Engineer: An arginine on the 8.4 kDa cro protein meets both a framework tryptophan and a CDR3 aspartate of our nanobody.

The target is: MNEVTFGEVIKSVRVSVVADVCGLTPKAIYKWLERGSLPRTEFTGETEYADKIAKASGGKYSAAQIRRIGKQQFVM

The starting binder is: QVQLVETGGGLVQPGGSLRLSCTASGFTFSRSTMNWVRQAPGKGLEWLSGIGHKGNKPYYVDSVKGRFTISRDNAKNTLYLQMNSLQPDDTAVYFCARNSPGDREDPDELAYWGQGTQVTVSS

Folding the sequences together gives this model.
């Protein structure tokens, strides 16, 4: 298995760039990295963070790919 | 003074159904993303389902998908959880929770919670 991880995608685009295009602080992006997932709002349809990250990647990663690898695991 | 009040919990037998309600006040319910979270005895919190204010795109964790249905009635400021095919592992306190609006540092934060309602599934 050699699929890129969520963390690798975020780091490839860079935390500061992801934060900027998503309208969040870098602190929010580091929380995403710590848990390995996008926020719940992405999956309830309230936000389009994966689309913004995909665009910022210059098309290197698709929004669908980013959502798949960044799907939240809700183990507390 | 955000207030969320859960009702509808109780004791049911395995295979049974319950419908939980959460009545909201002190905020614009129709503009809020709402969530159900549960806590089983001796366990941590488990987020189960959420529903957006505009999109009507419910999302469910795999363990409840197909058995639970989240819905909302914005005219009544009420969030619902229809729970079918209940099993003993569904025994928990069920909480209604609201996302923190506009949080640029933690968009996943559930800043406002109800008191919870007990669901017990046992023979």
């Amino acid at each position: 298995m050699n699929e890129v991880t969520f963390g690798e995608v975020i780091k490839s685009v860079r935390v500061s760039v992801v934060a900027d295009v998503c309208g969040l602080t870098p602190k929010a992006i580091y929380k995403w990295l710590e848990r390995g997932s996008l926020p719940r709002t992405e999956f309830t349809g309230e936000t389009e963070y994966a689309d913004k990250i995909a665009k910022a990647s210059g098309g290197k990663y698709s929004a669908a790919q980013i959502r798949r690898i960044g799907k939240q695991q809700f183990v507390m | 003074q955000v207030q969320l009040v859960e009702t509808g919990g109780g004791l049911v037998q395995p295979g049974g159904s319950l419908r939980l309600s959460c009545t909201a006040s002190g905020f614009t319910f129709s503009r809020s993303t709402m969530n159900w979270v549960r806590q089983a005895p001796g366990k941590g919190l488990e987020w189960l389902s959420g529903i957006g204010h505009k999109g009507n795109k419910p999302y469910y964790v795999d363990s409840v998908k197909g058995r639970f249905t989240i819905s909302r009635d914005n005219a009544k400021n009420t969030l619902y959880l229809q729970m079918n095919s209940l099993q003993p592992d569904d025994t928990a306190v069920y909480f209604c929770a609201r996302n923190s609006p506009g949080d640029r540092e933690d968009p996943d934060e559930l800043a406002y919670w109800g008191q919870g309602t007990q669901v017990t599934v046992s023979s």

How should I read the comparisons?

Analyst: Every structure, gain and loss here is a computational estimate, not a measurement. Each trial makes one swap in the parent sequence, the best binder so far. Numbering runs sequentially along each chain, with no antibody scheme, making that target arginine Arg40.

Engineer: Binder Asp108 forms salt bridges with target Arg35 and Arg40, hydrogen-bonds to Arg40 and rests against Pro39. Would you expect D108Y to loosen the hold?

Analyst: Yes, it is predicted to loosen. No reliable pose emerges, but tyrosine gives up the charge that suits those arginines.

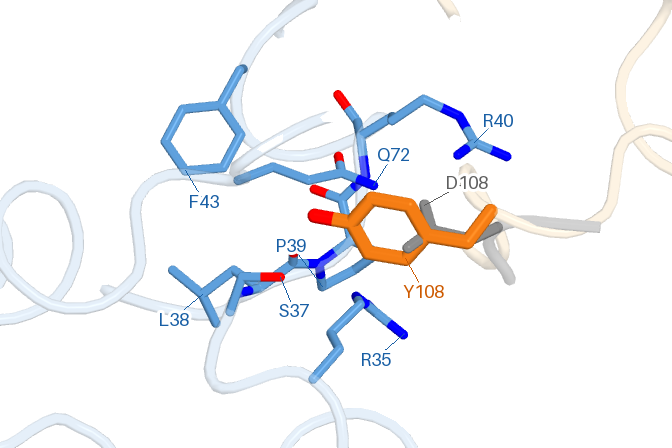
D108Y laid onto the parent's pose near target Arg35, Pro39 and Arg40, with the old side chain gray, the new one orange and target residues blue. These views use one predicted model apiece and draw its polar contacts as dashes; the text follows the consensus of the predictions, so the two can differ.

Engineer: Arg104 in CDR3 lies against target Leu24 and Thr25 and hydrogen-bonds to Gly23 and Thr25. Is R104G expected to enhance or reduce affinity?

Analyst: It is expected to reduce it. The pose is uncertain, though glycine removes side-chain packing and may leave the loop too flexible.

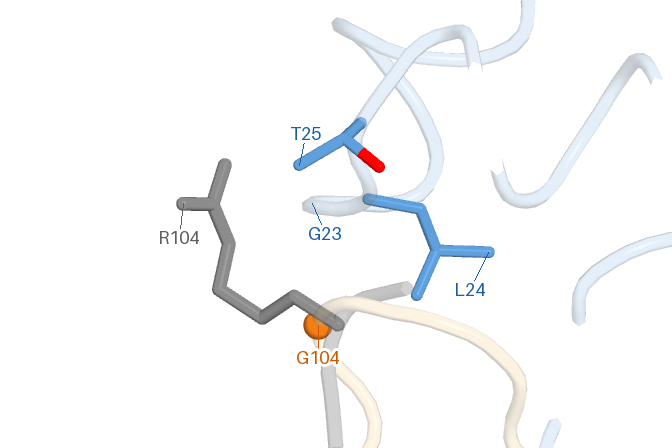
R104G beside target Gly23, Leu24 and Thr25.

Engineer: Lys57 in CDR2 only grazes target Phe43, Thr44 and Gly45. Does K57I show enhanced predicted affinity over the parent sequence?

Analyst: Yes, greatly enhanced, and it is carried forward. Ile57 settles against target Thr44, whose methyl group probably suits a compact hydrophobic neighbour. Binder Thr33 and Lys54 gain hydrogen bonds to target Glu46, and binder Trp47 reaches target Met76, although binder His53, Arg104 and Glu105 give up some contact.

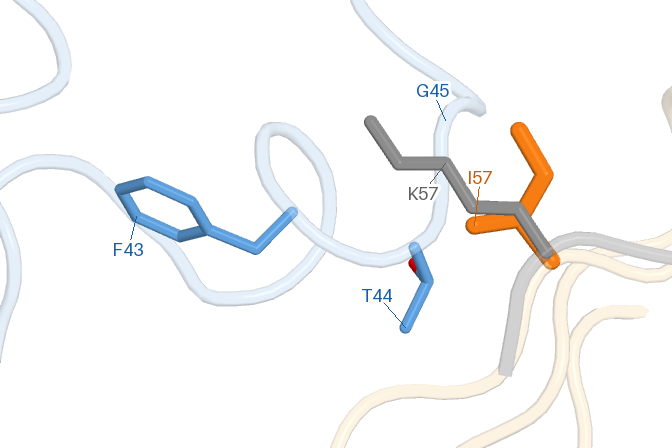
K57I beside target Phe43, Thr44 and Gly45.

Engineer: His53 in CDR2 touches target Glu46 and hydrogen-bonds to it through its own backbone. Would you expect H53Y to loosen the hold?

Analyst: No, the modelled hold tightens, so Tyr53 joins the parent sequence. It keeps the same contacts, while binder Arg104 and Asp106 gain packing against target Thr25 and Lys31, and binder Trp47 and Tyr59 lose target Phe74. The larger ring may cover Glu46 better, but the contacts leave the cause open.

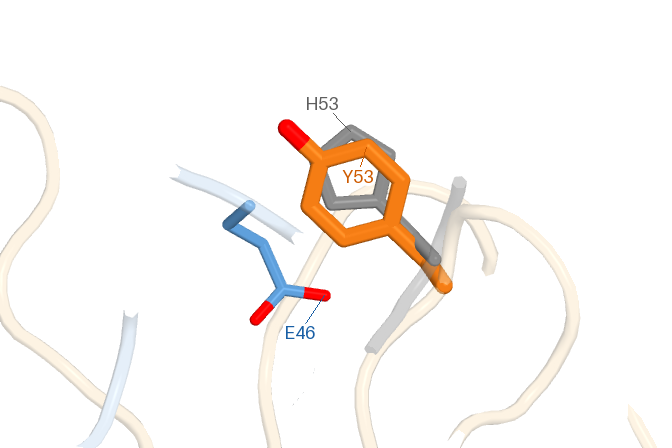
H53Y beside target Glu46.

Engineer: Binder Asp108 now sits against target Pro39 and Arg40 and hydrogen-bonds to the backbones of Arg40 and Thr41. In this setting, is D108Y expected to enhance or reduce affinity?

Analyst: It is expected to reduce it sharply. There is no dependable pose, but a bulky ring probably cannot reproduce the small carboxylate's backbone bonds.

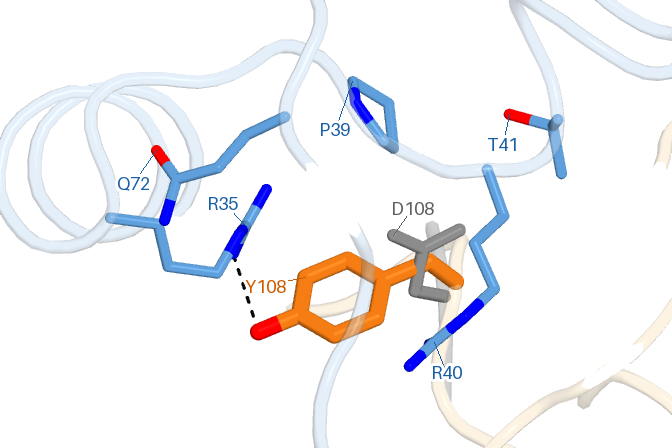
D108Y near target Pro39, Arg40 and Thr41.

Engineer: Gly50 in CDR2 just brushes target Thr44. Does G50Y show enhanced predicted affinity?

Analyst: No, greatly diminished. The variant cannot be placed with confidence, and there may simply be no room for a ring here.

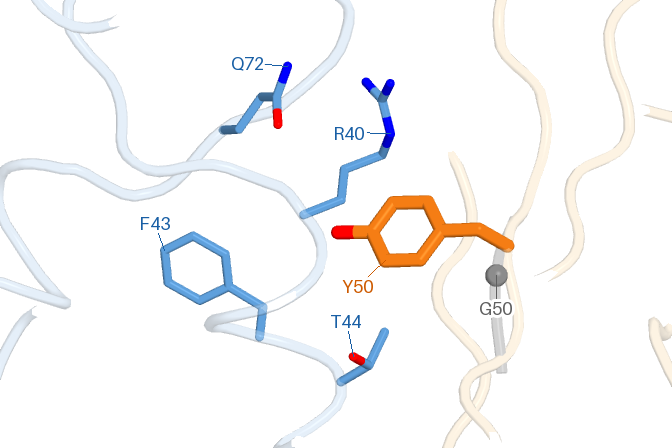
G50Y near target Arg40, Phe43 and Thr44.

Engineer: Gly52, in the same loop, makes faint contact with target Thr44 and Glu46. Would you expect G52E to loosen the hold?

Analyst: Yes, it is predicted to loosen severely. The pose is unresolved, but glutamate could crowd the site and repel target Glu46.

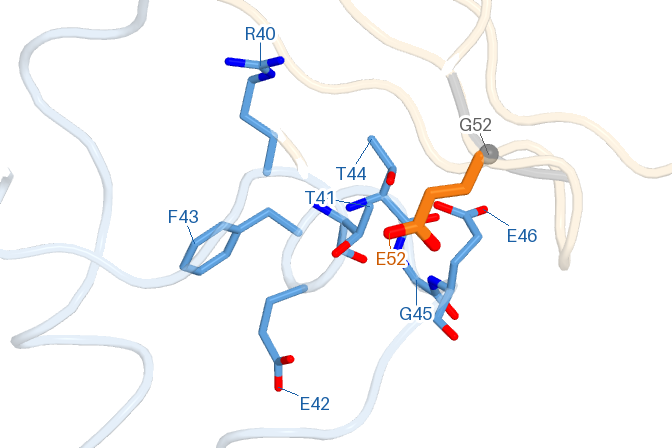
G52E laid onto the parent's pose near target Thr44, Gly45 and Glu46.

Engineer: Glu105 in CDR3 lies along target Thr25 and Lys27, forming a salt bridge with the lysine. Is E105V expected to be affinity-enhancing or affinity-reducing?

Analyst: Expected to be strongly reducing. Valine still touches Lys27 but loses Thr25 and the salt bridge. That likely outweighs a backbone hydrogen bond regained between binder Arg104 and target Thr25.

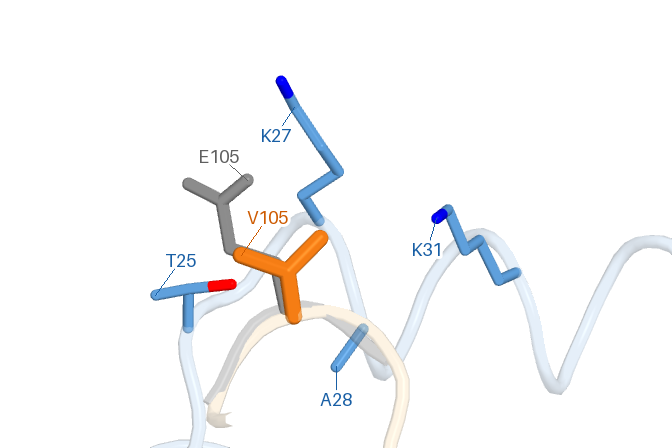
E105V beside target Thr25 and Lys27.

Engineer: Binder Ile57 rests on target Thr44. Does I57L improve computed affinity over the parent sequence?

Analyst: No, it diminishes it. Leucine also rests on Thr44, so the contacts do not explain the difference. Isoleucine's branch near the backbone may fit better.

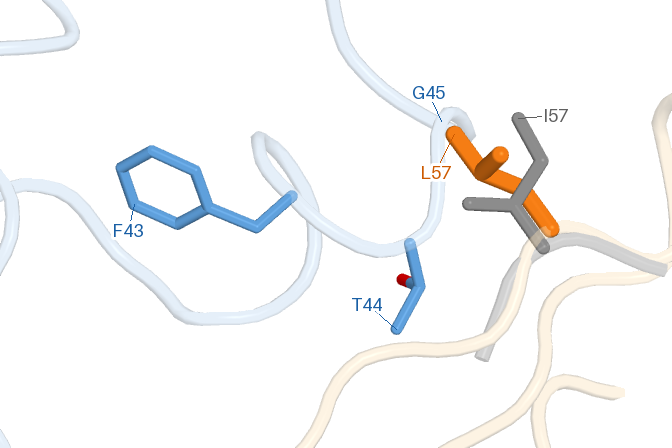
I57L beside target Phe43, Thr44 and Gly45.

Engineer: Binder Asp108 holds the target backbone at Arg40 and Thr41. Would you expect D108N to loosen the binder's grip?

Analyst: Yes, the predicted loss is large. Asparagine keeps the Pro39 and Arg40 contacts but misses the Thr41 bond, and binder Pro107 leaves target Tyr49. With size nearly unchanged, this suggests that the charge or the second accepting oxygen matters.

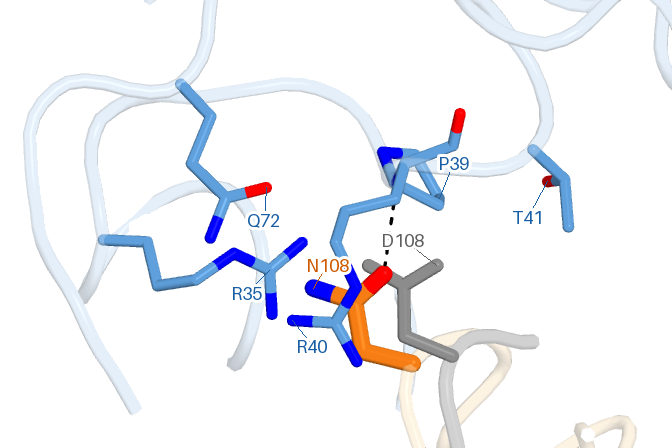
D108N near target Pro39, Arg40 and Thr41.

Engineer: Binder Gly50 hardly reaches target Thr44. Is G50N expected to enhance or reduce affinity?

Analyst: It is expected to reduce it greatly. Asparagine only skims target Arg40, Thr41 and Thr44. Binder Asp108 loses its bond to target Thr41, and binder Thr33 its packing against target Glu46, so even a modest side chain seems to disturb its neighbours.

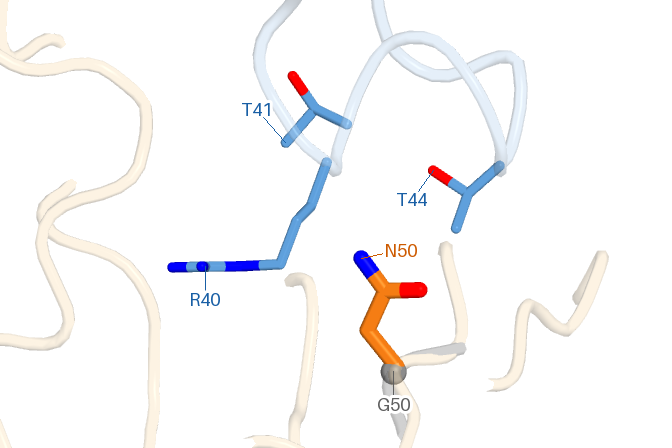
G50N near target Arg40, Thr41 and Thr44.

Engineer: Tyr59 in CDR2 currently leans on target Phe43 and Lys71. Does Y59I show enhanced predicted affinity?

Analyst: Yes, enhanced, and the swap enters the parent sequence. Ile59 contacts target Arg40, Phe43, Thr44 and Phe74, and binder Trp47 regains Phe74. The smaller, branched side chain probably nestles more closely into this partly aromatic patch.

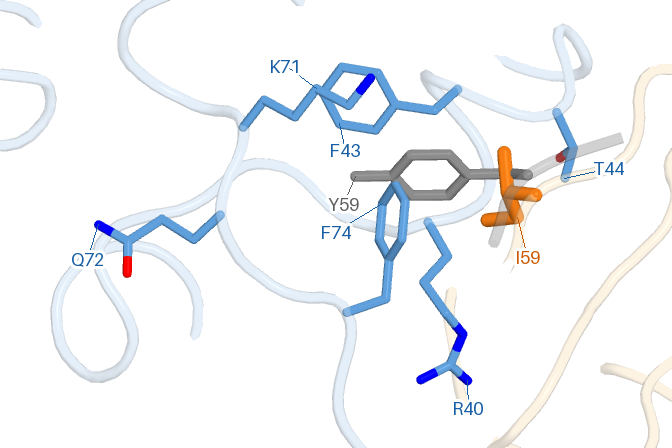
Y59I among target Arg40, Phe43, Thr44, Lys71 and Phe74.

Engineer: Binder Gly52 still has only glancing contact with target Thr44 and Glu46. Would you expect G52K to loosen the hold?

Analyst: Yes, the computed hold is far weaker, with no trustworthy pose. Lysine could in principle pair with Glu46, yet both charges fare badly here. Limited space, or a backbone shape that needs glycine, is the likelier explanation.

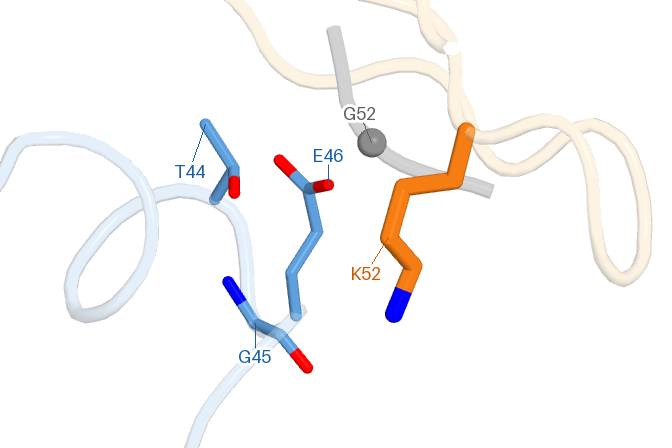
G52K near target Thr44, Gly45 and Glu46.

Engineer: Leu110 in CDR3 presses against target Met76. Is L110N expected to be enhancing or reducing?

Analyst: Expected to be heavily reducing. Asparagine leaves Met76 and merely grazes target Arg40, while binder Val37 and Trp47 also lose Met76. A polar amide probably breaks up the hydrophobic cluster around that methionine.

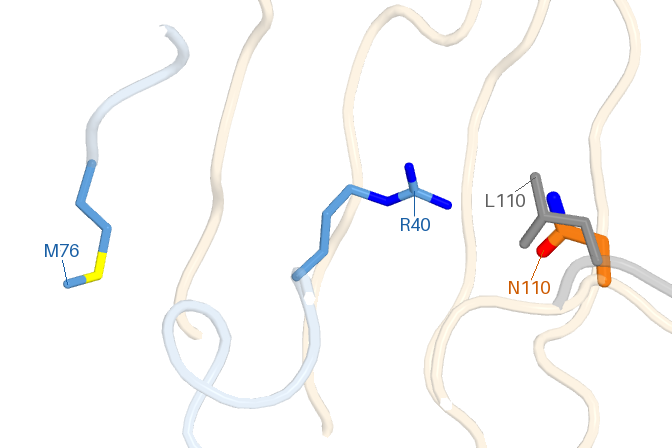
L110N near target Arg40 and Met76.

Engineer: Binder Glu105 touches target Thr25 and pairs with the charge of Lys27. Does E105Y show enhanced modelled affinity over the parent sequence?

Analyst: No, diminished. Tyrosine keeps Thr25 but loses Lys27. Valine and tyrosine preserve different contacts and both lack the salt bridge, which points to the negative charge as the useful feature.

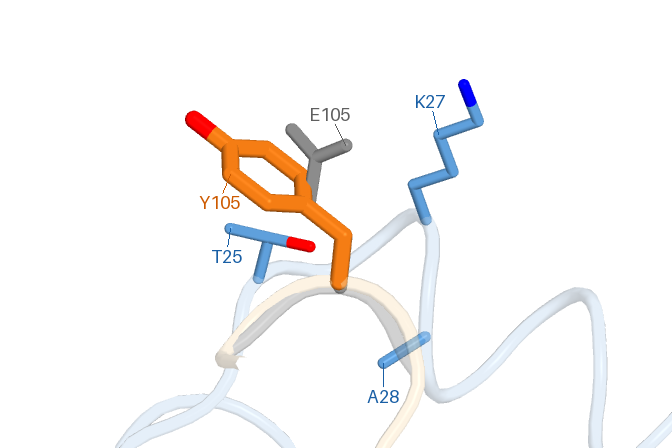
E105Y beside target Thr25, Lys27 and Ala28.

Engineer: Pro107 in CDR3 nestles among target Leu24, Pro39 and Tyr49. Would you expect P107K to loosen the hold?

Analyst: Yes, it is predicted to loosen greatly. Lysine only brushes target Pro39, Thr41 and Tyr49, and binder Arg104 and Glu105 lose contacts too. Proline likely both fills a hydrophobic spot and braces the loop.

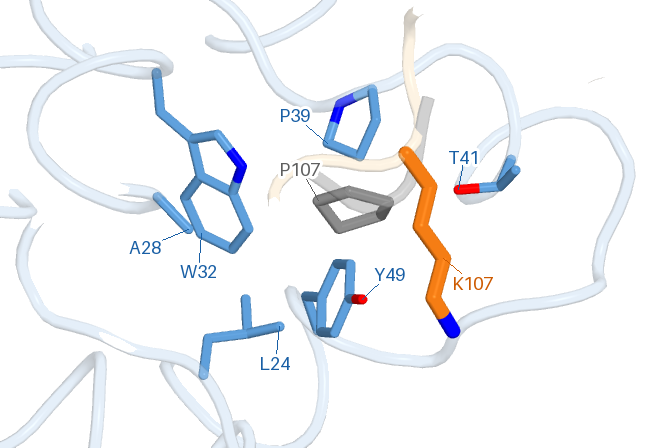
P107K near target Leu24, Pro39, Thr41 and Tyr49.

Engineer: Binder Leu110 sits against target Met76. Is L110W expected to enhance or reduce affinity?

Analyst: It is expected to reduce it steeply. Tryptophan makes only faint contact with target Arg40, and binder Val37, Trp47 and Trp113 all lose Met76. Taken with asparagine, this suggests that both size and hydrophobic character matter.

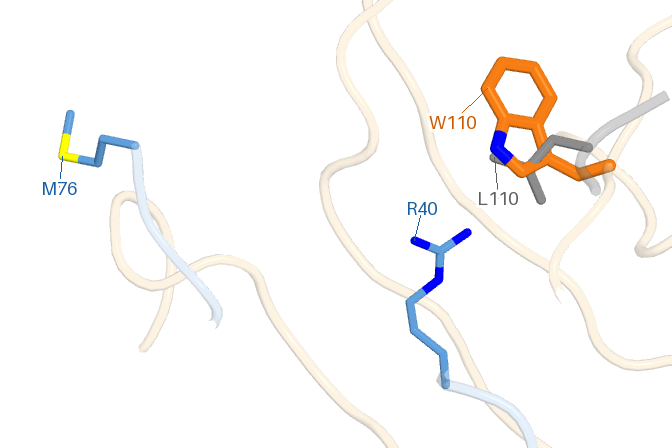
L110W near target Arg40 and Met76.

Engineer: Binder Asp108 lies against target Pro39 and bonds to Arg40 and Thr41. Does D108Q show enhanced predicted affinity?

Analyst: No, much diminished. Like asparagine, glutamine keeps Pro39 and Arg40 but loses the Thr41 bond, and here binder Pro107 slips off target Leu24. Neither amide appears able to stand in for the short carboxylate.

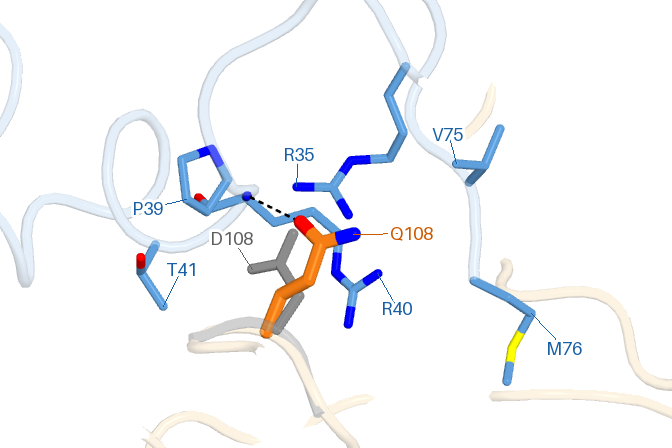
D108Q near target Pro39, Arg40 and Thr41.

Engineer: Which design ranks best overall?

Analyst: The one carrying K57I, H53Y and Y59I. It is predicted to bind far better than the start, and its interface is modelled with confidence.

Its sequence is: QVQLVETGGGLVQPGGSLRLSCTASGFTFSRSTMNWVRQAPGKGLEWLSGIGYKGNIPIYVDSVKGRFTISRDNAKNTLYLQMNSLQPDDTAVYFCARNSPGDREDPDELAYWGQGTQVTVSS

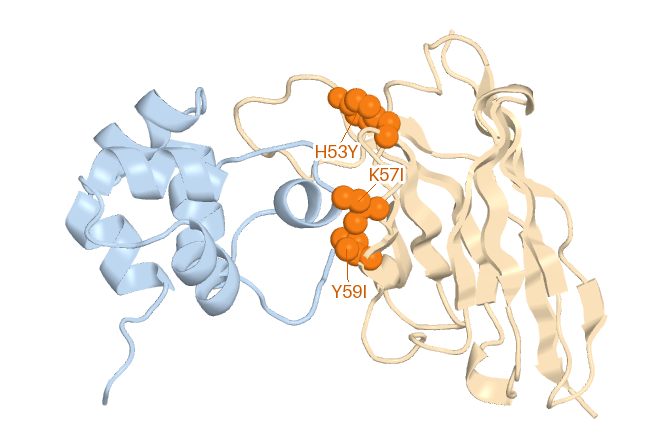
The whole final complex, with the target pale blue, the binder pale orange and the side chains that differ from the start as orange spheres.

Engineer: So what does this target want from a binder?

Analyst: In CDR3, the predictions favor Asp108 against the target backbone at Arg40 and Thr41, with rigid Pro107 among target Leu24, Pro39 and Tyr49. They favor binder Arg104 along target Gly23 to Thr25, and acidic Glu105 facing target Lys27. Binder Asp106 similarly pairs with target Lys31, though no swap tests it. Target Met76 is best served by a medium-sized hydrophobic residue, binder Leu110, alongside framework Val37, Leu45, Trp47 and Trp113.

In CDR2, they favor Tyr53 beside target Glu46, and compact, branched isoleucines at 57 and 59 against the target patch of Phe43, Thr44 and Phe74. They argue against adding side chains at binder Gly50 or Gly52, stripping Arg104 to glycine, neutralizing Glu105 or Asp108, putting lysine at 107, or making position 110 polar or bulky.